Student: The target is a TusE/DsrC/DsvC family sulfur relay protein from Betaproteobacteria.

Target sequence: MSYTINGVEKEVDDYGYLLEPDFSEEAVQVIADACGITLTEQHRKVVDYLRTKFKEDGHTPNMRNLIKGLQEEGDLPEADSALLFDLFPDGGAAKQGCKVAGLPQPKGKGGY

Starting minibinder sequence: SLIIAIILIIIYLILAKKIIKVKKKIKKLGKGKNSKKRKKLKKRLKKLQKKARITFFDISMKYGKSIPQPILNKLRKIFRKIMN

Folding the sequences together gives this model.
Amino acid sequence: MSYTINGVEKEVDDYGYLLEPDFSEEAVQVIADACGITLTEQHRKVVDYLRTKFKEDGHTPNMRNLIKGLQEEGDLPEADSALLFDLFPDGGAAKQGCKVAGLPQPKGKGGY
Amino acid sequence: SLIIAIILIIIYLILAKKIIKVKKKIKKLGKGKNSKKRKKLKKRLKKLQKKARITFFDISMKYGKSIPQPILNKLRKIFRKIMN
Repeated sequence: MSYTINGVEKEVDDYGYLLEPDFSEEAVQVIADACGITLTEQHRKVVDYLRTKFKEDGHTPNMRNLIKGLQEEGDLPEADSALLFDLFPDGGAAKQGCKVAGLPQPKGKGGY
Repeated sequence: SLIIAIILIIIYLILAKKIIKVKKKIKKLGKGKNSKKRKKLKKRLKKLQKKARITFFDISMKYGKSIPQPILNKLRKIFRKIMN
């Protein structure tokens, strides 16, 4: 399975994560379209926060820490579990959000 | 600005080479009585990996449209190798 991003075919692992990170805006749009997601400002705030945490920490937060971080740092004070599953229904923002953000599989799972 | 992109790519490749060396040293150390040296090397590895992540992010975000895709994809493959 692959996406075409900036004219280049990008492979994904068995779970739908890119094998290497792609921080482009086209990556977000292509993957969101493939997931049937219409991007809103709230989606983009989640994506931007996930990309920032990956840059800083080398990994992304779990759902609980993601909600807290979005409220405190990510300019999404209304963030809660219900909102994040509405925005990213196929596994929630911690999983589907990372896929849409163009990030590789979160730490410790391996990249098959 | 082209010169800056080239400098950042060179910095990234130097960091990648250092990371590969440190990973090899950690692998050569076994478990057990070398744990203090192994911990020190893992701390150095994490510092180098953070620097490489930030450098690659800057290359991608600031110059990604200016860099030919084959080159940028090679940098992405290197990223996968050094972070895993």

Tutor: Every structure and outcome here is a computational prediction, judged at the binding interface rather than measured.

Student: Before I put Q69E on the order sheet, tell me: does it hurt binding?

Tutor: No, it is predicted to help greatly. On binder helix 3, Q69 touches target V8. Glutamate keeps that contact, reaches target N6 and forms a salt bridge with target K10, which probably outweighs repulsion from target D22 nearby. This design becomes the running best.

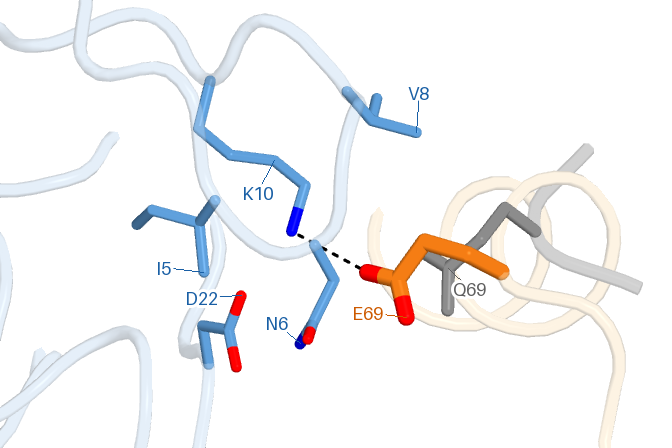
Q69E near target N6, V8, K10 and D22, with the old side chain gray, the new one orange and target residues blue. The close-ups each come from a single predicted structure, whose polar contacts are dashed; some don't hold up in repeat predictions, and the text doesn't count them.

Student: Compare the F57D, K77H, N84D variant with the running best: which binds more tightly?

Tutor: The running best, by a wide predicted margin. The variant has no reliable placement. Beforehand, binder F57 lies against target F23, R51 and K55, binder K77 grazes target E20, and binder N84 hydrogen-bonds to target K107. Burying a charge at 57 is a plausible culprit, though this design doesn't isolate it.

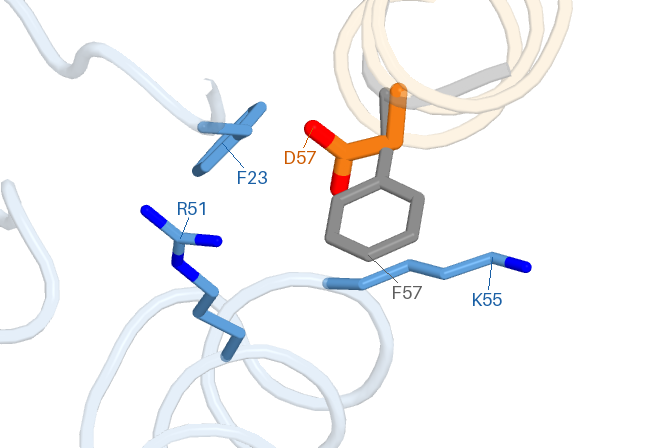
F57D laid onto the earlier pose, beside target F23, R51 and K55.

Student: Does the F57I, M61Q, F79W version improve on the running best?

Tutor: Yes, predicted binding improves. On helix 2, isoleucine at 57 trades target R51 for F54 while keeping F23 and K55, and glutamine at 61 retains methionine's contact with target F23. On helix 3, tryptophan at 79 adds target E20 to P21 and F54. Together they may fit this largely nonpolar patch better, and all three carry forward.

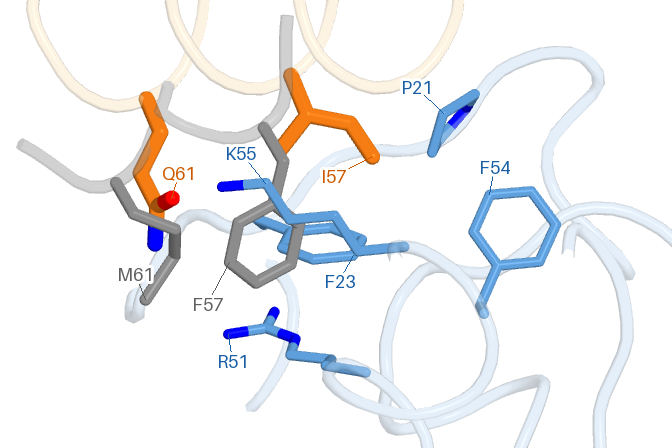
F57I and M61Q with target P21, F23, R51, F54 and K55.

Student: Is the K50R, R53Q, M83Q variant worse at binding than the running best?

Tutor: Yes, it is predicted to be much worse. Binder R53, on helix 2, hydrogen-bonds to the backbone of target F54, K55 and E56, whereas the shorter glutamine only skims that region. Binder R50 picks up backbone bonds to target K55 and E56, apparently without compensating, and binder I54 and I57 lose contacts. Position 83 still grazes target K107.

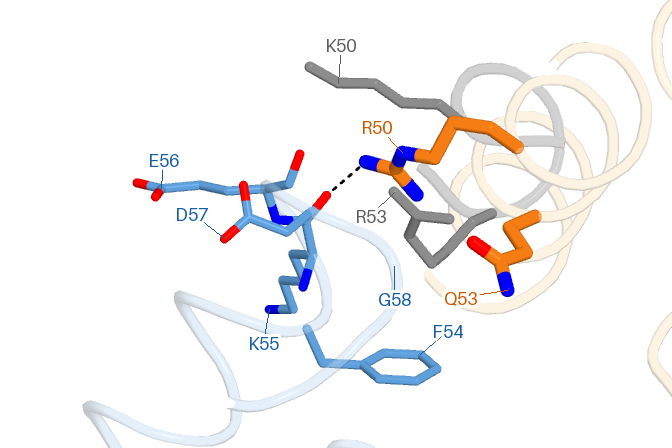
R53Q and K50R beside target residues F54 through G58.

Student: Is the K50R, I57L, R80E variant an improvement over the running best?

Tutor: No, it's a large predicted step backward, with no dependable binding arrangement. Binder R80, on helix 3, forms salt bridges with target E11 and E20, so glutamate there would probably be repelled. The reshaped side chain at 57, or arginine at 50, could also contribute.

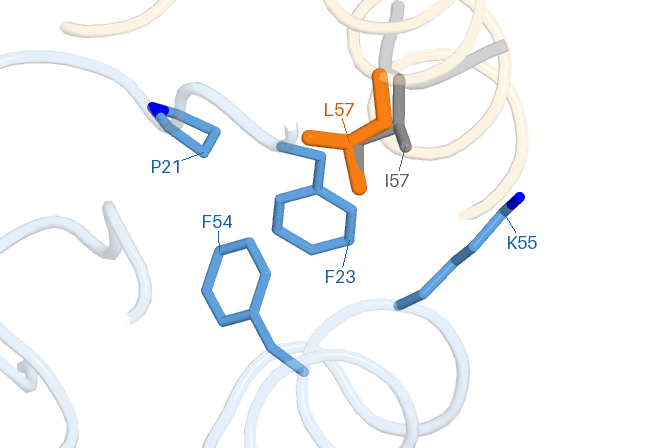
I57L with target P21, F23, F54 and K55.

Student: Before I order W79H, does it hurt binding?

Tutor: Yes, predicted binding suffers badly. Tryptophan rests against target E20, P21 and F54; with histidine, the binder sits differently and this residue meets target Y112 instead. The smaller, more polar ring probably cannot anchor the same patch.

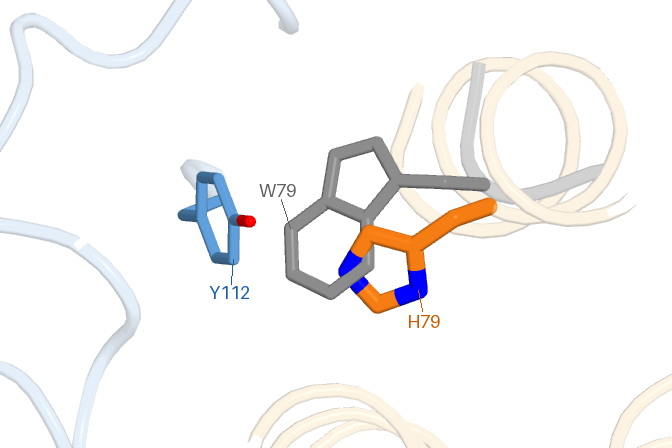
W79H near target Y112, with the old binder laid onto the new pose.

Student: Which binds more tightly, the R38G, S60I, M83F variant or the running best?

Tutor: The variant, according to the prediction. Isoleucine at 60 reaches target D22, where serine had no lasting contact. Methionine at 83 only brushed target K107; phenylalanine leans on target Y112, with a backbone hydrogen bond to K107. Binder R53 also gains a bond to the Y112 backbone, while position 38 stays off the interface. Broader coverage may explain the gain, and all three substitutions are kept.

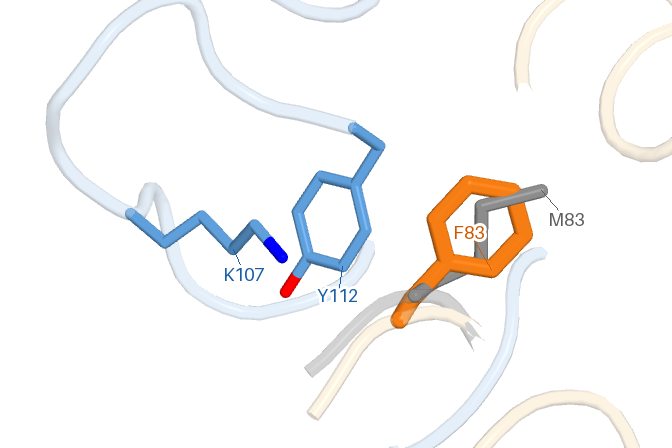
M83F with target K107 and Y112.

Student: Is the K37E, F56Y, K81L variant worse than the running best?

Tutor: Yes, its modelled binding is worse. Tyrosine at 56 touches target E20 and P21 just as phenylalanine does, and positions 37 and 81 make no persistent contact either way. The contacts don't explain this decline.

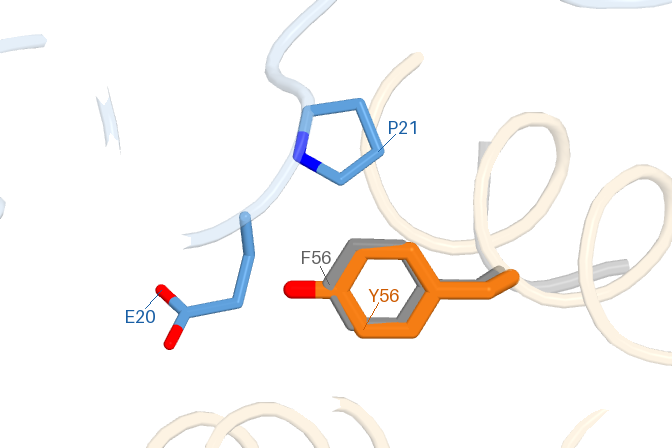
F56Y beside target E20 and P21.

Student: Is the I54V, K65R, R76K variant an improvement?

Tutor: No, it's predicted to be on par. Valine at 54 still touches target K55. Arginine at 65 adds a hydrogen bond to target N6 and a salt bridge to target E26, while lysine at 76 gives up a salt bridge with target E20 and bonds to the backbone of target E9. Gains and losses may cancel, and the running best stands.

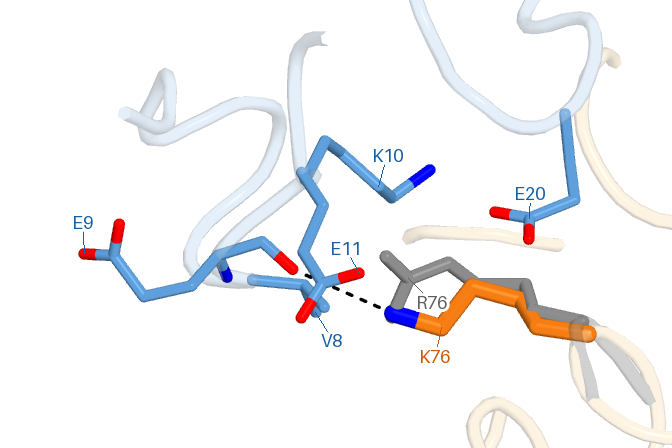
R76K with target E9, K10 and E20.

Student: Before R53W goes on the order sheet, does it hurt binding?

Tutor: Yes, severely: the prediction finds no convincing bound position. Arginine donates hydrogen bonds to the backbone of target F54, K55, E56 and Y112, linking a helix end with the target's tail. Tryptophan's rigid ring presumably cannot reproduce that network.

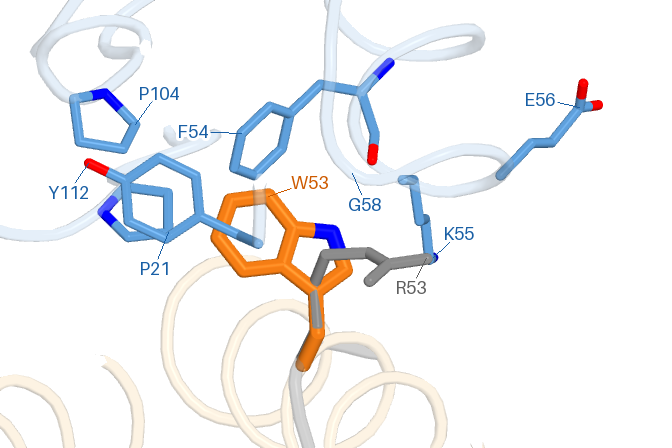
R53W laid onto the earlier pose, near target F54, K55, E56 and Y112.

Student: Compare E69K, L72R, F83I with the running best: which binds more tightly?

Tutor: The running best is predicted to, by far. Lysine at 69 loses touch with target V8, although arginine at 72 now lies against it. Isoleucine at 83 loses target K107 and Y112, and binder R53 and W79 also let go of Y112. Both the missing ring and the charge reversal could matter.

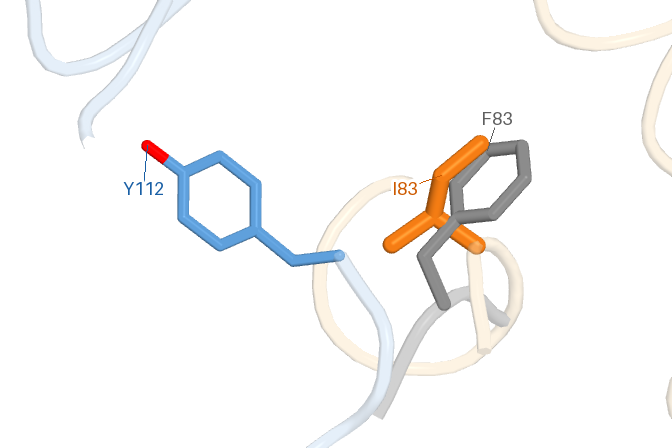
F83I near target Y112, with the old binder laid onto the new pose.

Student: Does the I20K, W79F, F83M version show improved binding?

Tutor: No, computed binding declines sharply. Position 20, on helix 1, stays off the interface. Phenylalanine at 79 keeps target E20 and P21 but loses F54 and Y112, and methionine at 83 loses target K107 and Y112. This suggests that the larger aromatic pair holds helix 3 against the target's tail.

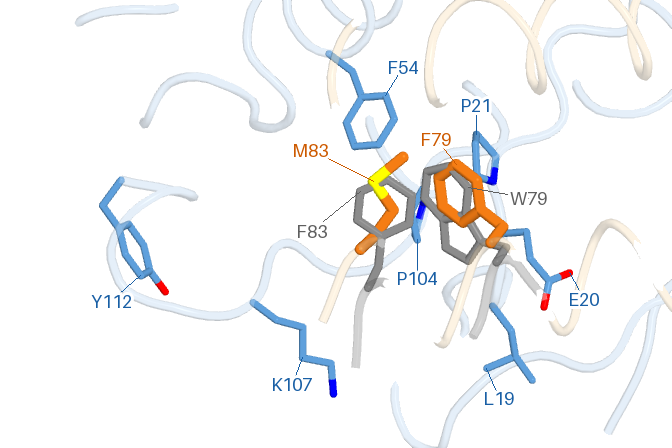
W79F and F83M with target E20, P21, F54, K107 and Y112.

Student: Is the Q61K variant worse at binding than the running best?

Tutor: Yes, far worse in the prediction, which yields no trustworthy complex. Glutamine lies against target F23 and hydrogen-bonds to its backbone. Lysine replaces a neutral amide with a charge, which may be poorly accommodated beside that ring.

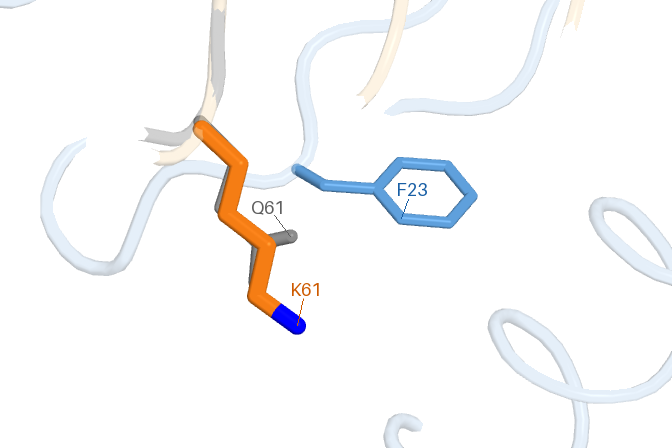
Q61K laid onto the earlier pose, beside target F23.

Student: Is the R53Y, I60Y, Q61Y variant an improvement?

Tutor: No, it's a major predicted step backward, and its placement is uncertain. It replaces binder R53 and Q61, which both bond to the target's backbone, and binder I60, which touches target D22. Lost hydrogen bonds and crowding by the tyrosines are both plausible causes.

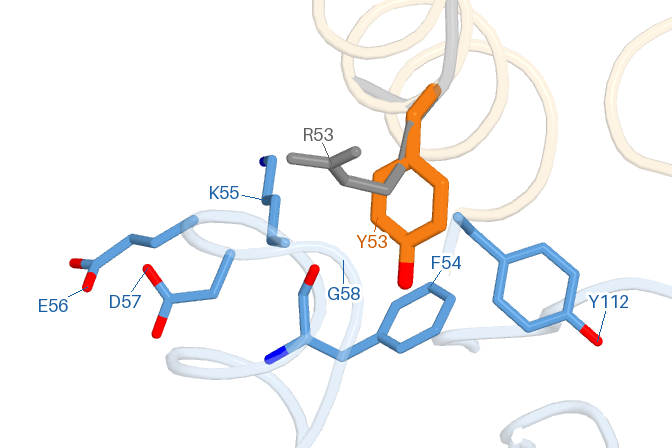
R53Y laid onto the earlier pose, near target F54, K55, E56 and Y112.

Student: Before I order I57D, tell me: does it hurt binding?

Tutor: Yes, expected binding suffers heavily, and no clear docking emerges. Isoleucine nestles among target P21, F23, F54 and K55. Aspartate would probably have to shed water to enter this mostly hydrophobic site, a cost that the nearby lysine seems unable to repay.

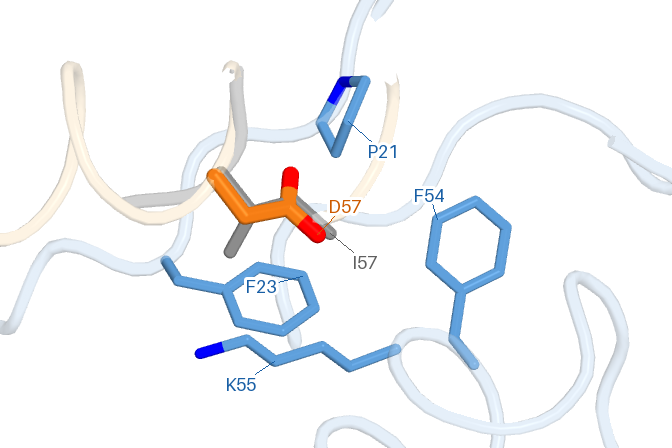
I57D laid onto the earlier pose, among target P21, F23, F54 and K55.

Student: Which binds more tightly, R76Q or the running best?

Tutor: Neither; their predictions look equivalent. Glutamine loses arginine's salt bridge with target E20, but still touches target K10 and E20 and gains a hydrogen bond to K10. The charge at 76 appears dispensable, and the running best is unchanged.

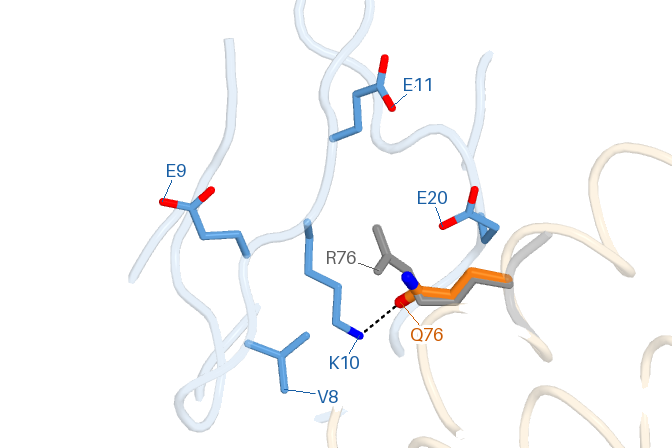
R76Q with target K10 and E20.

Student: Which design is best overall?

Tutor: The one carrying R38G, F57I, S60I, M61Q, Q69E, F79W and M83F. It has a confidently modelled interface and is predicted to bind far better than the start.

Its sequence: SLIIAIILIIIYLILAKKIIKVKKKIKKLGKGKNSKKGKKLKKRLKKLQKKARITFIDIIQKYGKSIPEPILNKLRKIWRKIFN

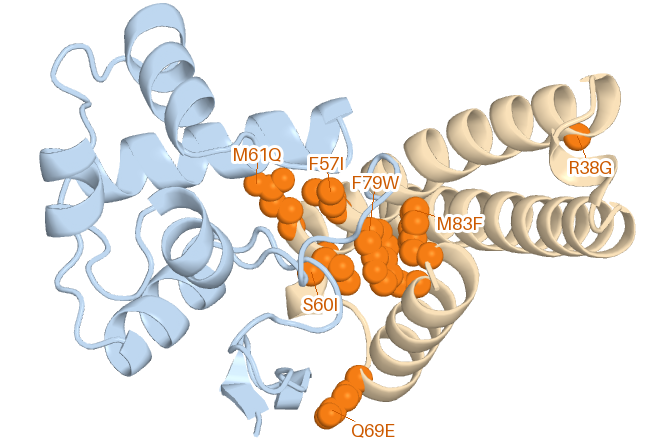
The final complex, with the target pale blue, the binder pale orange and side chains that differ from the start as orange spheres.

Student: What does this target want from a binder?

Tutor: On binder helix 2, the predictions favor arginine at 53 and glutamine at 61 for bonding to the target's backbone, with hydrophobic isoleucine at 57 against target F23 and F54. On helix 3, they favor tryptophan at 79 and phenylalanine at 83 near target Y112, arginine at 80 facing target E11 and E20, and glutamate at 69 beside target V8. The evidence for 80 and 83 comes only from combined substitutions, while 76 tolerates other polar side chains.

They argue against aspartate at 57, lysine at 61, replacing the arginine at 53 or shrinking the ring at 79, and probably against an acid at 80 or losing the ring at 83.